Student: The target is an AraC family transcriptional regulator.

Target sequence: MDSLDKLVQIIGRHTPRDGIQPTPIPGIALVRSATPTVPMPVVYEPTLCLIVQGRKQVTAGTTTYVYDAANYLIASVDVPVMGSVIEASEERPYLCLVVDLDMTVLSDLALRYPADDKDGAPAAGIQLGETTPELLDAAARLASLLDAPGDIAELAPLTVREILYRLLIGSGGAMVRQMVKADSRLSQIAKAIVWLRGHYAEACRIDDMADIAGMSRSTFHAHFKAVTAMSPLEFRTHLRLQEARRLMVADALDAAGAGYRVGYESPSQFSRDYVRMFGLPPARDASRLRGSAWAPGDKPDAIRESA

Starting minibinder: MSREEKIQEFLELAKKRLKEMGMPPDEIAEYAERIIQHAKEKYERRGPGRDLTRYYLRVLYRFLFF

Predicted complex (target, then binder):
Amino acid sequence: MDSLDKLVQIIGRHTPRDGIQPTPIPGIALVRSATPTVPMPVVYEPTLCLIVQGRKQVTAGTTTYVYDAANYLIASVDVPVMGSVIEASEERPYLCLVVDLDMTVLSDLALRYPADDKDGAPAAGIQLGETTPELLDAAARLASLLDAPGDIAELAPLTVREILYRLLIGSGGAMVRQMVKADSRLSQIAKAIVWLRGHYAEACRIDDMADIAGMSRSTFHAHFKAVTAMSPLEFRTHLRLQEARRLMVADALDAAGAGYRVGYESPSQFSRDYVRMFGLPPARDASRLRGSAWAPGDKPDAIRESA
Amino acid sequence: MSREEKIQEFLELAKKRLKEMGMPPDEIAEYAERIIQHAKEKYERRGPGRDLTRYYLRVLYRFLFF
């Protein structure tokens, strides 16, 4: 049985429900979807997404990625995206292994295996890389630990390091090197993003973000867009709207309260932005998500009507 | 409130939501603890520039509603 077939079998056994679920292996989660989904907004954090079955589309700003088992996805910074599973069925569900990127391990590997780094435009925050037999073999051995939990403490760190090594020397290596290099333009933008994620509800100034990144205002704006495929203000809007959604769904705030909490002064502007991003008015979207005893999934309630 | 006390509150929130979702009672505690451990590991890996409460709630939301 080849490594991809092993991965499909193991992940299938450990995903009894659709959606994302955690595992006993640190930094490792699994995703299943038995159906294609409409585009769903999410903020990626630095991660490796390794599809073993099915196909997914991810859109960051104006850039669209379509990938399956032939190519993995790396996110190097927090990036708002629209993701949709575009190939999945009950018989062959979408299955994905999600690996958090360990910056300490990657930094150590990059020092041990240096390469020529060109000073140019920063890498986009999302890139596809070629899935190789060696990467799949390491991933299959990592996933096999789910069936042998007593081995996780000793073997998972070794196998995660092997996966990260394969990323570093493979087609995704240039992005990975930028991620761990403190003075790279990518890392400088990442610092600004961390700050923005803590301060998006406030009246924030682009100059403050540029100062945090150590850039002029014009350089910051250009590099932020190169990395995230959107402007800093567009990024803040994504953060505000996603937190408002969480507040309405998880904390039962009404739309006006949620919009105000995340920094909107105008309820009508909040509603317009919300509809543009999520496709439904805030109260309708929250009501559908709250009122369902559903496993987490990519399908919005509008598609799941009557199901 | 100490960090440990906040994390315990997040654990109880996860248990409450899993019960509301209809998870079998004998699975709730272990699954909730797994979610919290995942959030803890991600938070520590991403570094101190993040608000602990907001970060844990966002991770919980992803597993419990998405």
């Amino acid at each position: 049985m080849d490594s991809l077939d092993k991965l499909v079998q193991i992940i299938g056994r450990h995903t009894p429900r659709d959606g994302i679920q955690p595992t006993p292996i640190p930094g490792i989660a699994l995703v299943r979807s038995a159906t294609p989904t409409v585009p769903m907004p999410v903020v990626y954090e630095p991660t490796l997404c390794l599809i073993v079955q099915g196909r997914k589309q991810v859109t960051a700003g104006t850039t669209t990625y379509v990938y399956d088992a032939a190519n993995y996805l790396i996110a190097s910074v927090d990036v708002p995206v629209m993701g949709s599973v575009i190939e999945a069925s009950e018989e062959r569900p979408y299955l994905c292994l999600v690996v958090d990127l360990d910056m300490t391990v990657l930094s150590d590997l990059a020092l041990r295996y240096p390469a020529d780094d060109k000073d140019g435009a920063p890498a986009a925050g999302i890139q596809l890389g070629e899935t190789t037999p060696e990467l799949l073999d390491a991933a299959a051995r990592l996933a096999s630990l789910l069936d042998a939990p007593g081995d996780i403490a000793e073997l998972a760190p070794l196998t995660v390091r092997e996966i990260l090594y394969r990323l570093l020397i493979g087609s995704g290596g240039a992005m990975v090197r930028q991620m761990v290099k403190a003075d790279s333009r990518l890392s400088q933008i990442a610092k600004a993003i961390v700050w923005l994620r803590g301060h998006y509800a406030e009246a924030c100034r682009i100059d403050d973000m540029a100062d945090i990144a150590g850039m002029s205002r014009s350089t910051f704006h250009a590099h932020f867009k190169a990395v995230t495929a959107m402007s800093p203000l567009e990024f803040r809007t994504h953060l505000r709207l996603q937190e408002a959604r969480r507040l309405m769904v998880a904390d039962a705030l009404d739309a006006a309260g949620a919009g105000y909490r995340v920094g909107y002064e105008s309820p009508s502007q909040f509603s317009r932005d919300y509809v543009r991003m999520f496709g439904l008015p805030p109260a309708r979207d929250a009501s559908r998500l709250r009122g369902s005893a559903w496993a987490p999934g990519d399908k919005p309630d509008a598609i799941r009507e009557s199901a | 409130m100490s960090r440990e006390e906040k994390i315990q509150e997040f654990l109880e929130l996860a248990k409450k939501r899993l019960k509301e979702m209809g998870m079998p009672p004998d699975e709730i505690a272990e699954y909730a603890e797994r979610i919290i451990q995942h959030a803890k590991e991600k938070y520590e890996r991403r570094g101190p520039g993040r608000d602990l409460t907001r970060y844990y709630l966002r991770v919980l939301y992803r597993f419990l509603f998405f």

Tutor: All structures and binding changes here are computed predictions, not measurements.

Student: The first design combines Y31V, R46N and R54H. Binder Y31 rests on target P22, R46 salt-bridges target E45 and hydrogen-bonds to the backbone of P46 and L101, and R54 grazes target R197 and Y200. How does binding change?

Tutor: Predicted binding erodes sharply, with no reliable pose. Losing R46's polar network is a plausible cause, but the swaps are not separated.

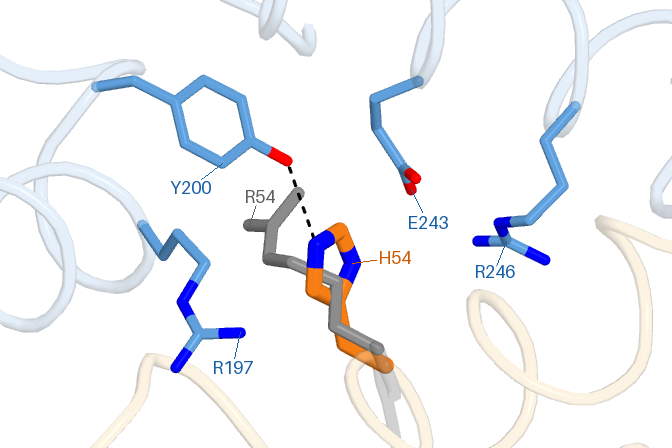
R54H near target R197, Y200 and E243, with the old side chain gray, the new one orange and target residues blue. Only one of the repeated predictions is pictured each time, with dashes for its possible hydrogen bonds; the text counts only contacts that most of the models share.

Student: Binder R62, in helix 3, lies against target I20. Is R62F better, worse or the same as the start?

Tutor: Better, by prediction. F62 packs against target V42, and binder M21, M23 and Y31 gain contacts with target W294. A nonpolar ring probably suits this patch better than a charge. This becomes the best design so far.

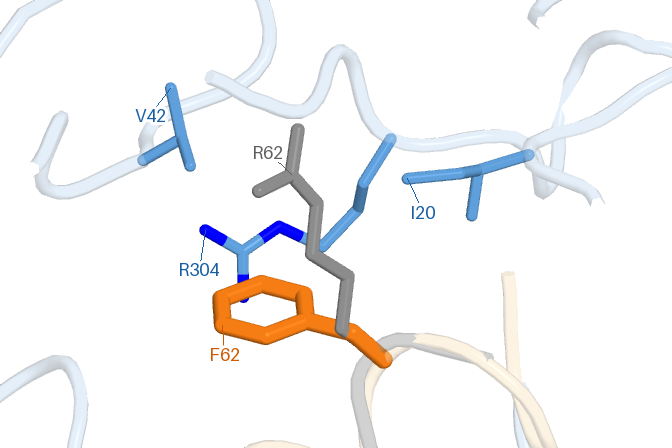
R62F with target I20 and V42.

Student: Next come R54Q, F63I and F65Y. Binder R54 now hydrogen-bonds to target R197's backbone, F63 covers target I20, Q21, P22 and A29, and F65 meets target V249 and A250. Does this design hold on as well?

Tutor: Yes, and even better in the model. Q54 brushes target Y200 and E243, I63 keeps I20 and P22, and Y65 touches V249 and L289. Removing a positive charge near R197 may help, as may the L289 contact, but neither is isolated. All three swaps carry forward into the best design so far.

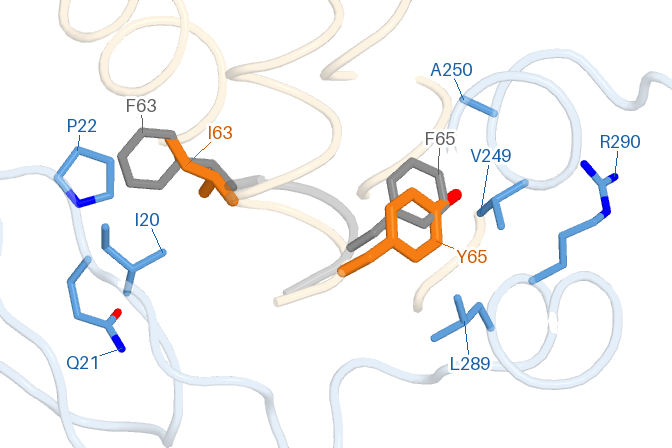
F63I and F65Y with target I20, P22, V249 and L289.

Student: Binder M23, in a loop, leans on target W294. Is M23Y a poorer binder?

Tutor: No, it is predicted to be about equivalent. Y23 contacts target A295 and P296, while binder M21 loses its backbone hydrogen bond to W294. That looks like an even trade, and M23 stays.

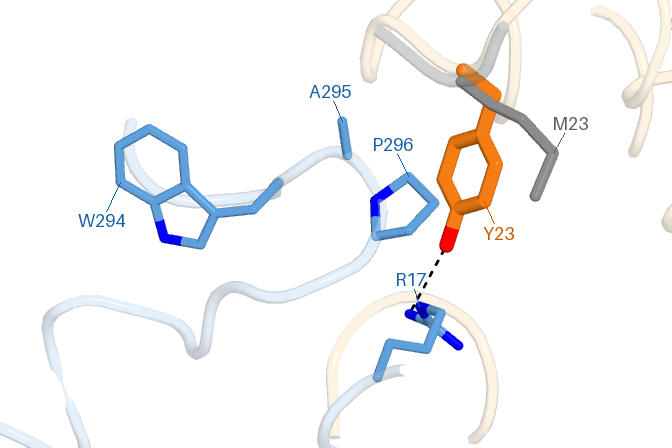
M23Y with target W294, A295 and P296.

Student: Take M23Y with R50L and L57R. Binder M23 touches target W294, R50 pairs with target E45 and D78 near V194 and R197, and L57 packs against target R246. Rate the set for affinity.

Tutor: Null, most likely, by prediction. Y23 hydrogen-bonds to target R17, L50 lies against V194 and R197, and R57 still touches R246 despite their like charges. New packing may offset the lost salt bridges. None is kept.

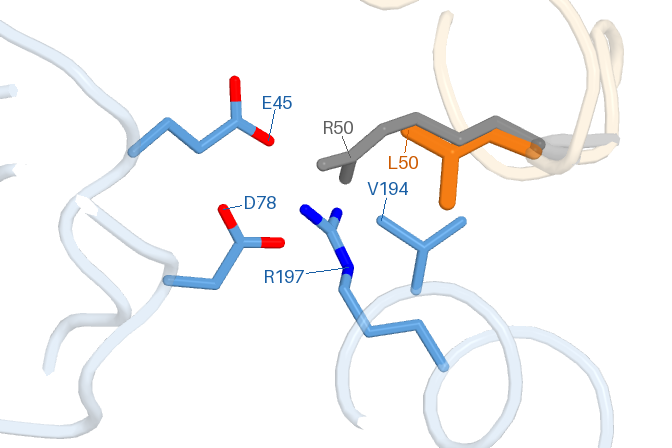
R50L with target E45, D78, V194 and R197.

Student: Binder H38, in helix 2, sits on target P22. What does H38Y do to binding?

Tutor: It leaves predicted binding about as is. Y38 keeps P22 and reaches target G27 and A29, apparently without benefit, so H38 stays.

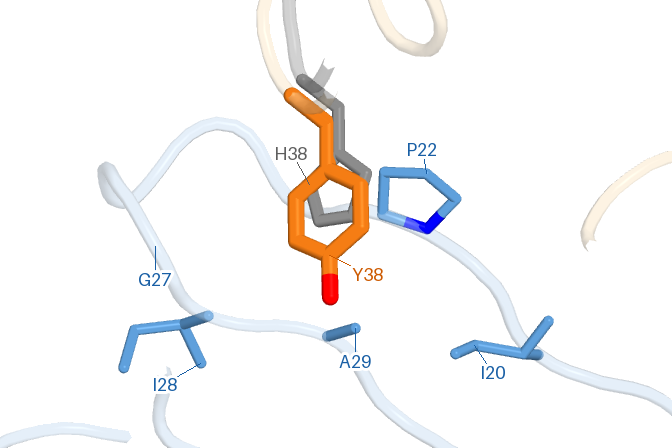
H38Y with target P22, G27 and A29.

Student: Now M21F, Y55F and Y65Q. Binder M21 shares a backbone hydrogen bond with target W294, Y55 hydrogen-bonds to target E45, and Y65 contacts target V249 and L289. Better, worse or the same as the best design so far?

Tutor: Far worse in the model, with no dependable pose. F55 lacks the hydroxyl that bonds to E45, and Q65 gives up a ring on a nonpolar patch. Either could matter, as could F21.

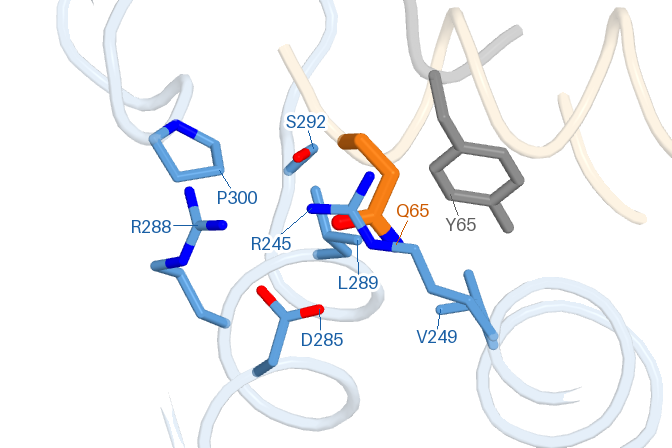
Y65Q overlaid on the earlier pose, with target V249 and L289.

Student: Binder R58, in helix 3, sits near target R197, another positive charge. Does R58Q hold on as well?

Tutor: No, it is predicted to hold on far less well. Q58 makes no lasting target contact, the binder shifts, and its contacts with target W294 through M21 and M23 disappear. Relieving repulsion might seem helpful, and R58's own contacts do not explain the loss.

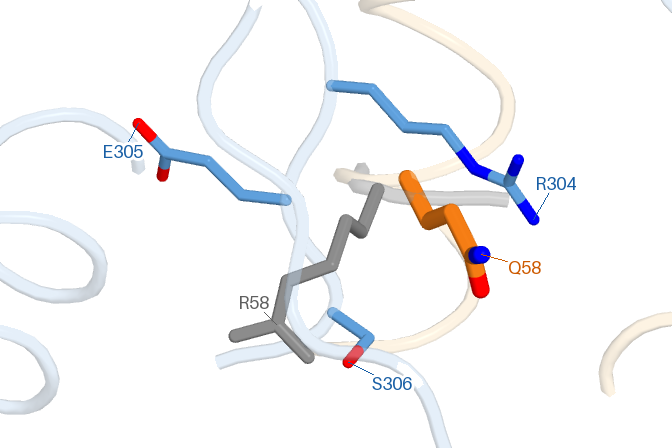
R58Q with the old binder overlaid on the new pose, near target R304, E305 and S306.

Student: Consider L57F, R58L and Y65K. Binder L57 touches target R246, R58 neighbors target R197, and Y65 lies on target V249 and L289. Is this a poorer binder?

Tutor: Yes, much poorer by prediction, and no convincing pose emerges. Losing R58 could be enough, given R58Q, though lysine on the nonpolar patch may add to the damage.

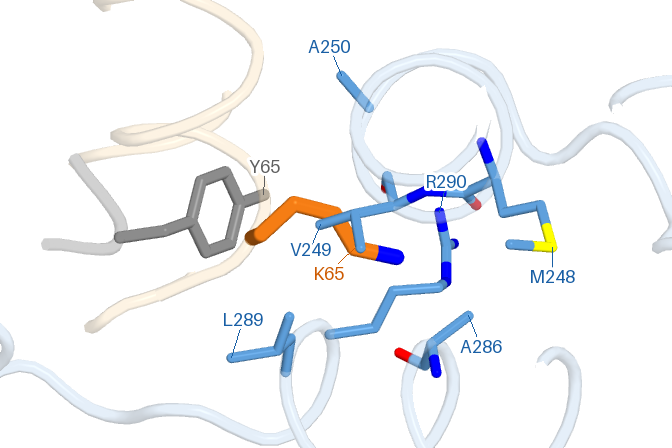
Y65K overlaid on the earlier pose, with target V249, A250 and L289.

Student: Next are R34V, H38W and R46K. Binder R34 spans target P22, T23 and P24, and H38 touches P22. Binder R46 salt-bridges target E45 and D100 and bonds to the backbone of P46 and L101. How do they rate for affinity?

Tutor: Negative, most likely, in the model. V34 touches only T23, though W38 adds target I28 and A29. K46 still touches E45 and bonds to P46, but loses both salt bridges and the L101 bond. Lysine probably cannot bridge as many partners as arginine's forked tip, although the other swaps may contribute.

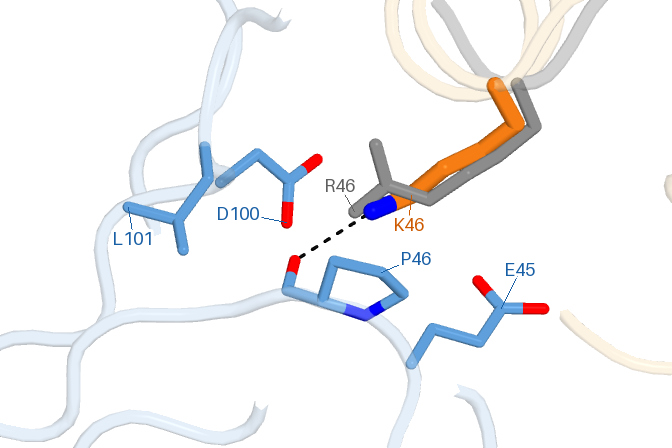
R46K with target E45, P46, D100 and L101.

Student: Binder L18, in helix 1, has no consistent contact with the target. How does L18N change binding?

Tutor: It erodes predicted binding severely, leaving no trustworthy pose. Interface contacts cannot explain that. Leucine may support the binder's own fold, and asparagine is both polar and a poor helix former.

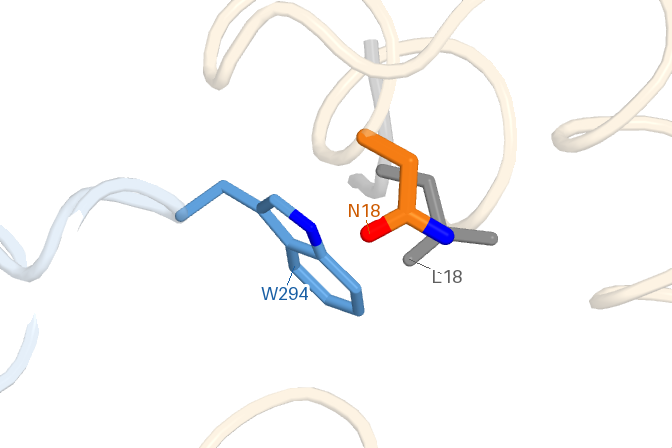
L18N overlaid on the earlier pose, with target W294.

Student: Binder I63 contacts target I20 and P22. Is I63F better, worse or the same?

Tutor: About the same, as modelled. The restored phenylalanine regains target Q21 and A29, but either nonpolar side chain seems to serve. The earlier gain therefore probably owes more to R54Q, F65Y or both. I63 stays.

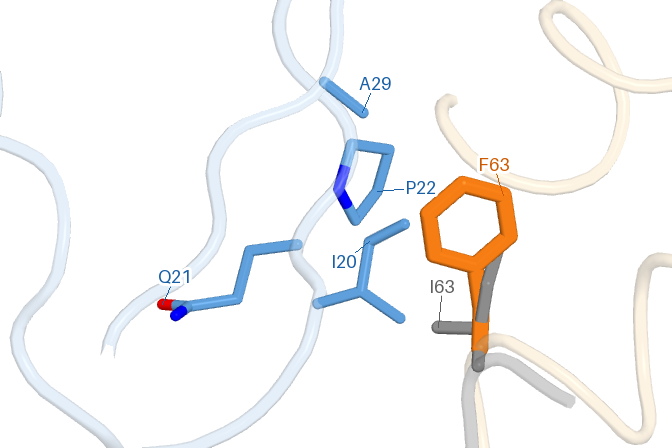
I63F with target I20, Q21, P22 and A29.

Student: Now R17Y, L18R and H38Y. Binder R17 grazes target R290, L18 has no regular target partner, and H38 rests on target P22. Does this design hold on as well?

Tutor: No, its predicted hold is far weaker. Y17 finds no stable partner, R18 skims target R17, D18 and I20, and Y38 touches P22 and A29. The binder shifts and loses contacts with target W294. H38Y alone is neutral, so suspicion falls on helix 1, especially another polar replacement for L18.

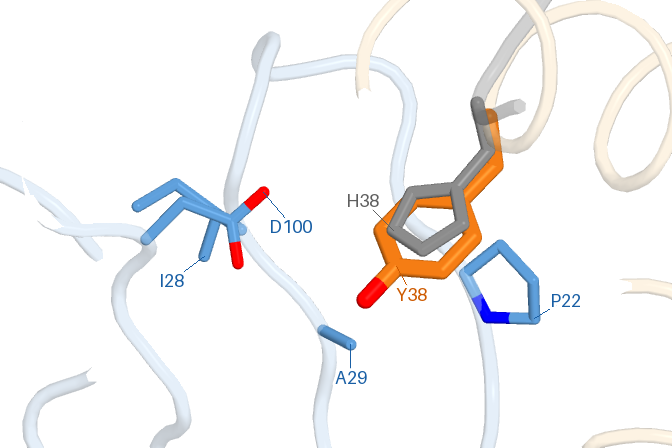
H38Y with target P22, I28 and A29.

Student: Take Y55E, R58K and Y61L. Binder Y55 bonds to target E45, R58 lies near target R197, and Y61 packs against target R246 and V249. Is this a poorer binder?

Tutor: Yes, a far poorer one in the model, without a credible pose. E55 would put a negative charge beside E45, and L61 offers less surface than tyrosine. K58 keeps the charge, but this combination cannot show whether that suffices.

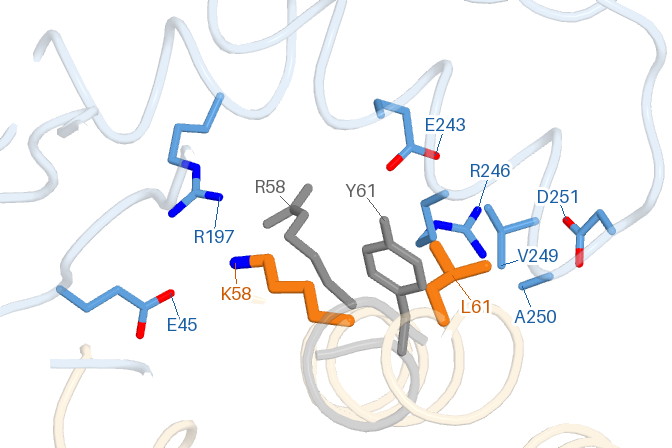
Y61L and R58K overlaid on the earlier pose, with target E45, R197, R246 and V249.

Student: Which design is best overall, and what does this target want?

Tutor: The best predicted binder carries R54Q, R62F, F63I and F65Y.

Final sequence: MSREEKIQEFLELAKKRLKEMGMPPDEIAEYAERIIQHAKEKYERRGPGRDLTQYYLRVLYFILYF

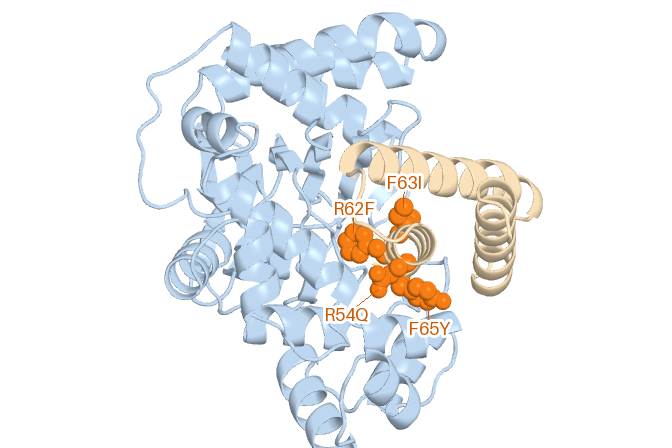
The final complex, with the target pale blue, the binder pale orange and side chains changed from the start as orange spheres.

Tutor: The predictions favor positive side chains at binder K42, R45 and R46 facing the target's acidic E45 and D100, with binder Y55 donating a hydrogen bond to E45. They also favor nonpolar packing from helix 3: phenylalanine at 62 on target V42, isoleucine or phenylalanine at 63 on target I20 and P22, and rings at 61 and 65 around target V249. Support for R46, Y55, Y61 and Y65 comes only from combined swaps, and for K42 and R45 only from contacts.

Tyrosine at binder 23 or 38 brings no predicted gain. The predictions argue against polar side chains at binder 18 and against replacing binder R58, although neither position shows a favorable target contact in the final design.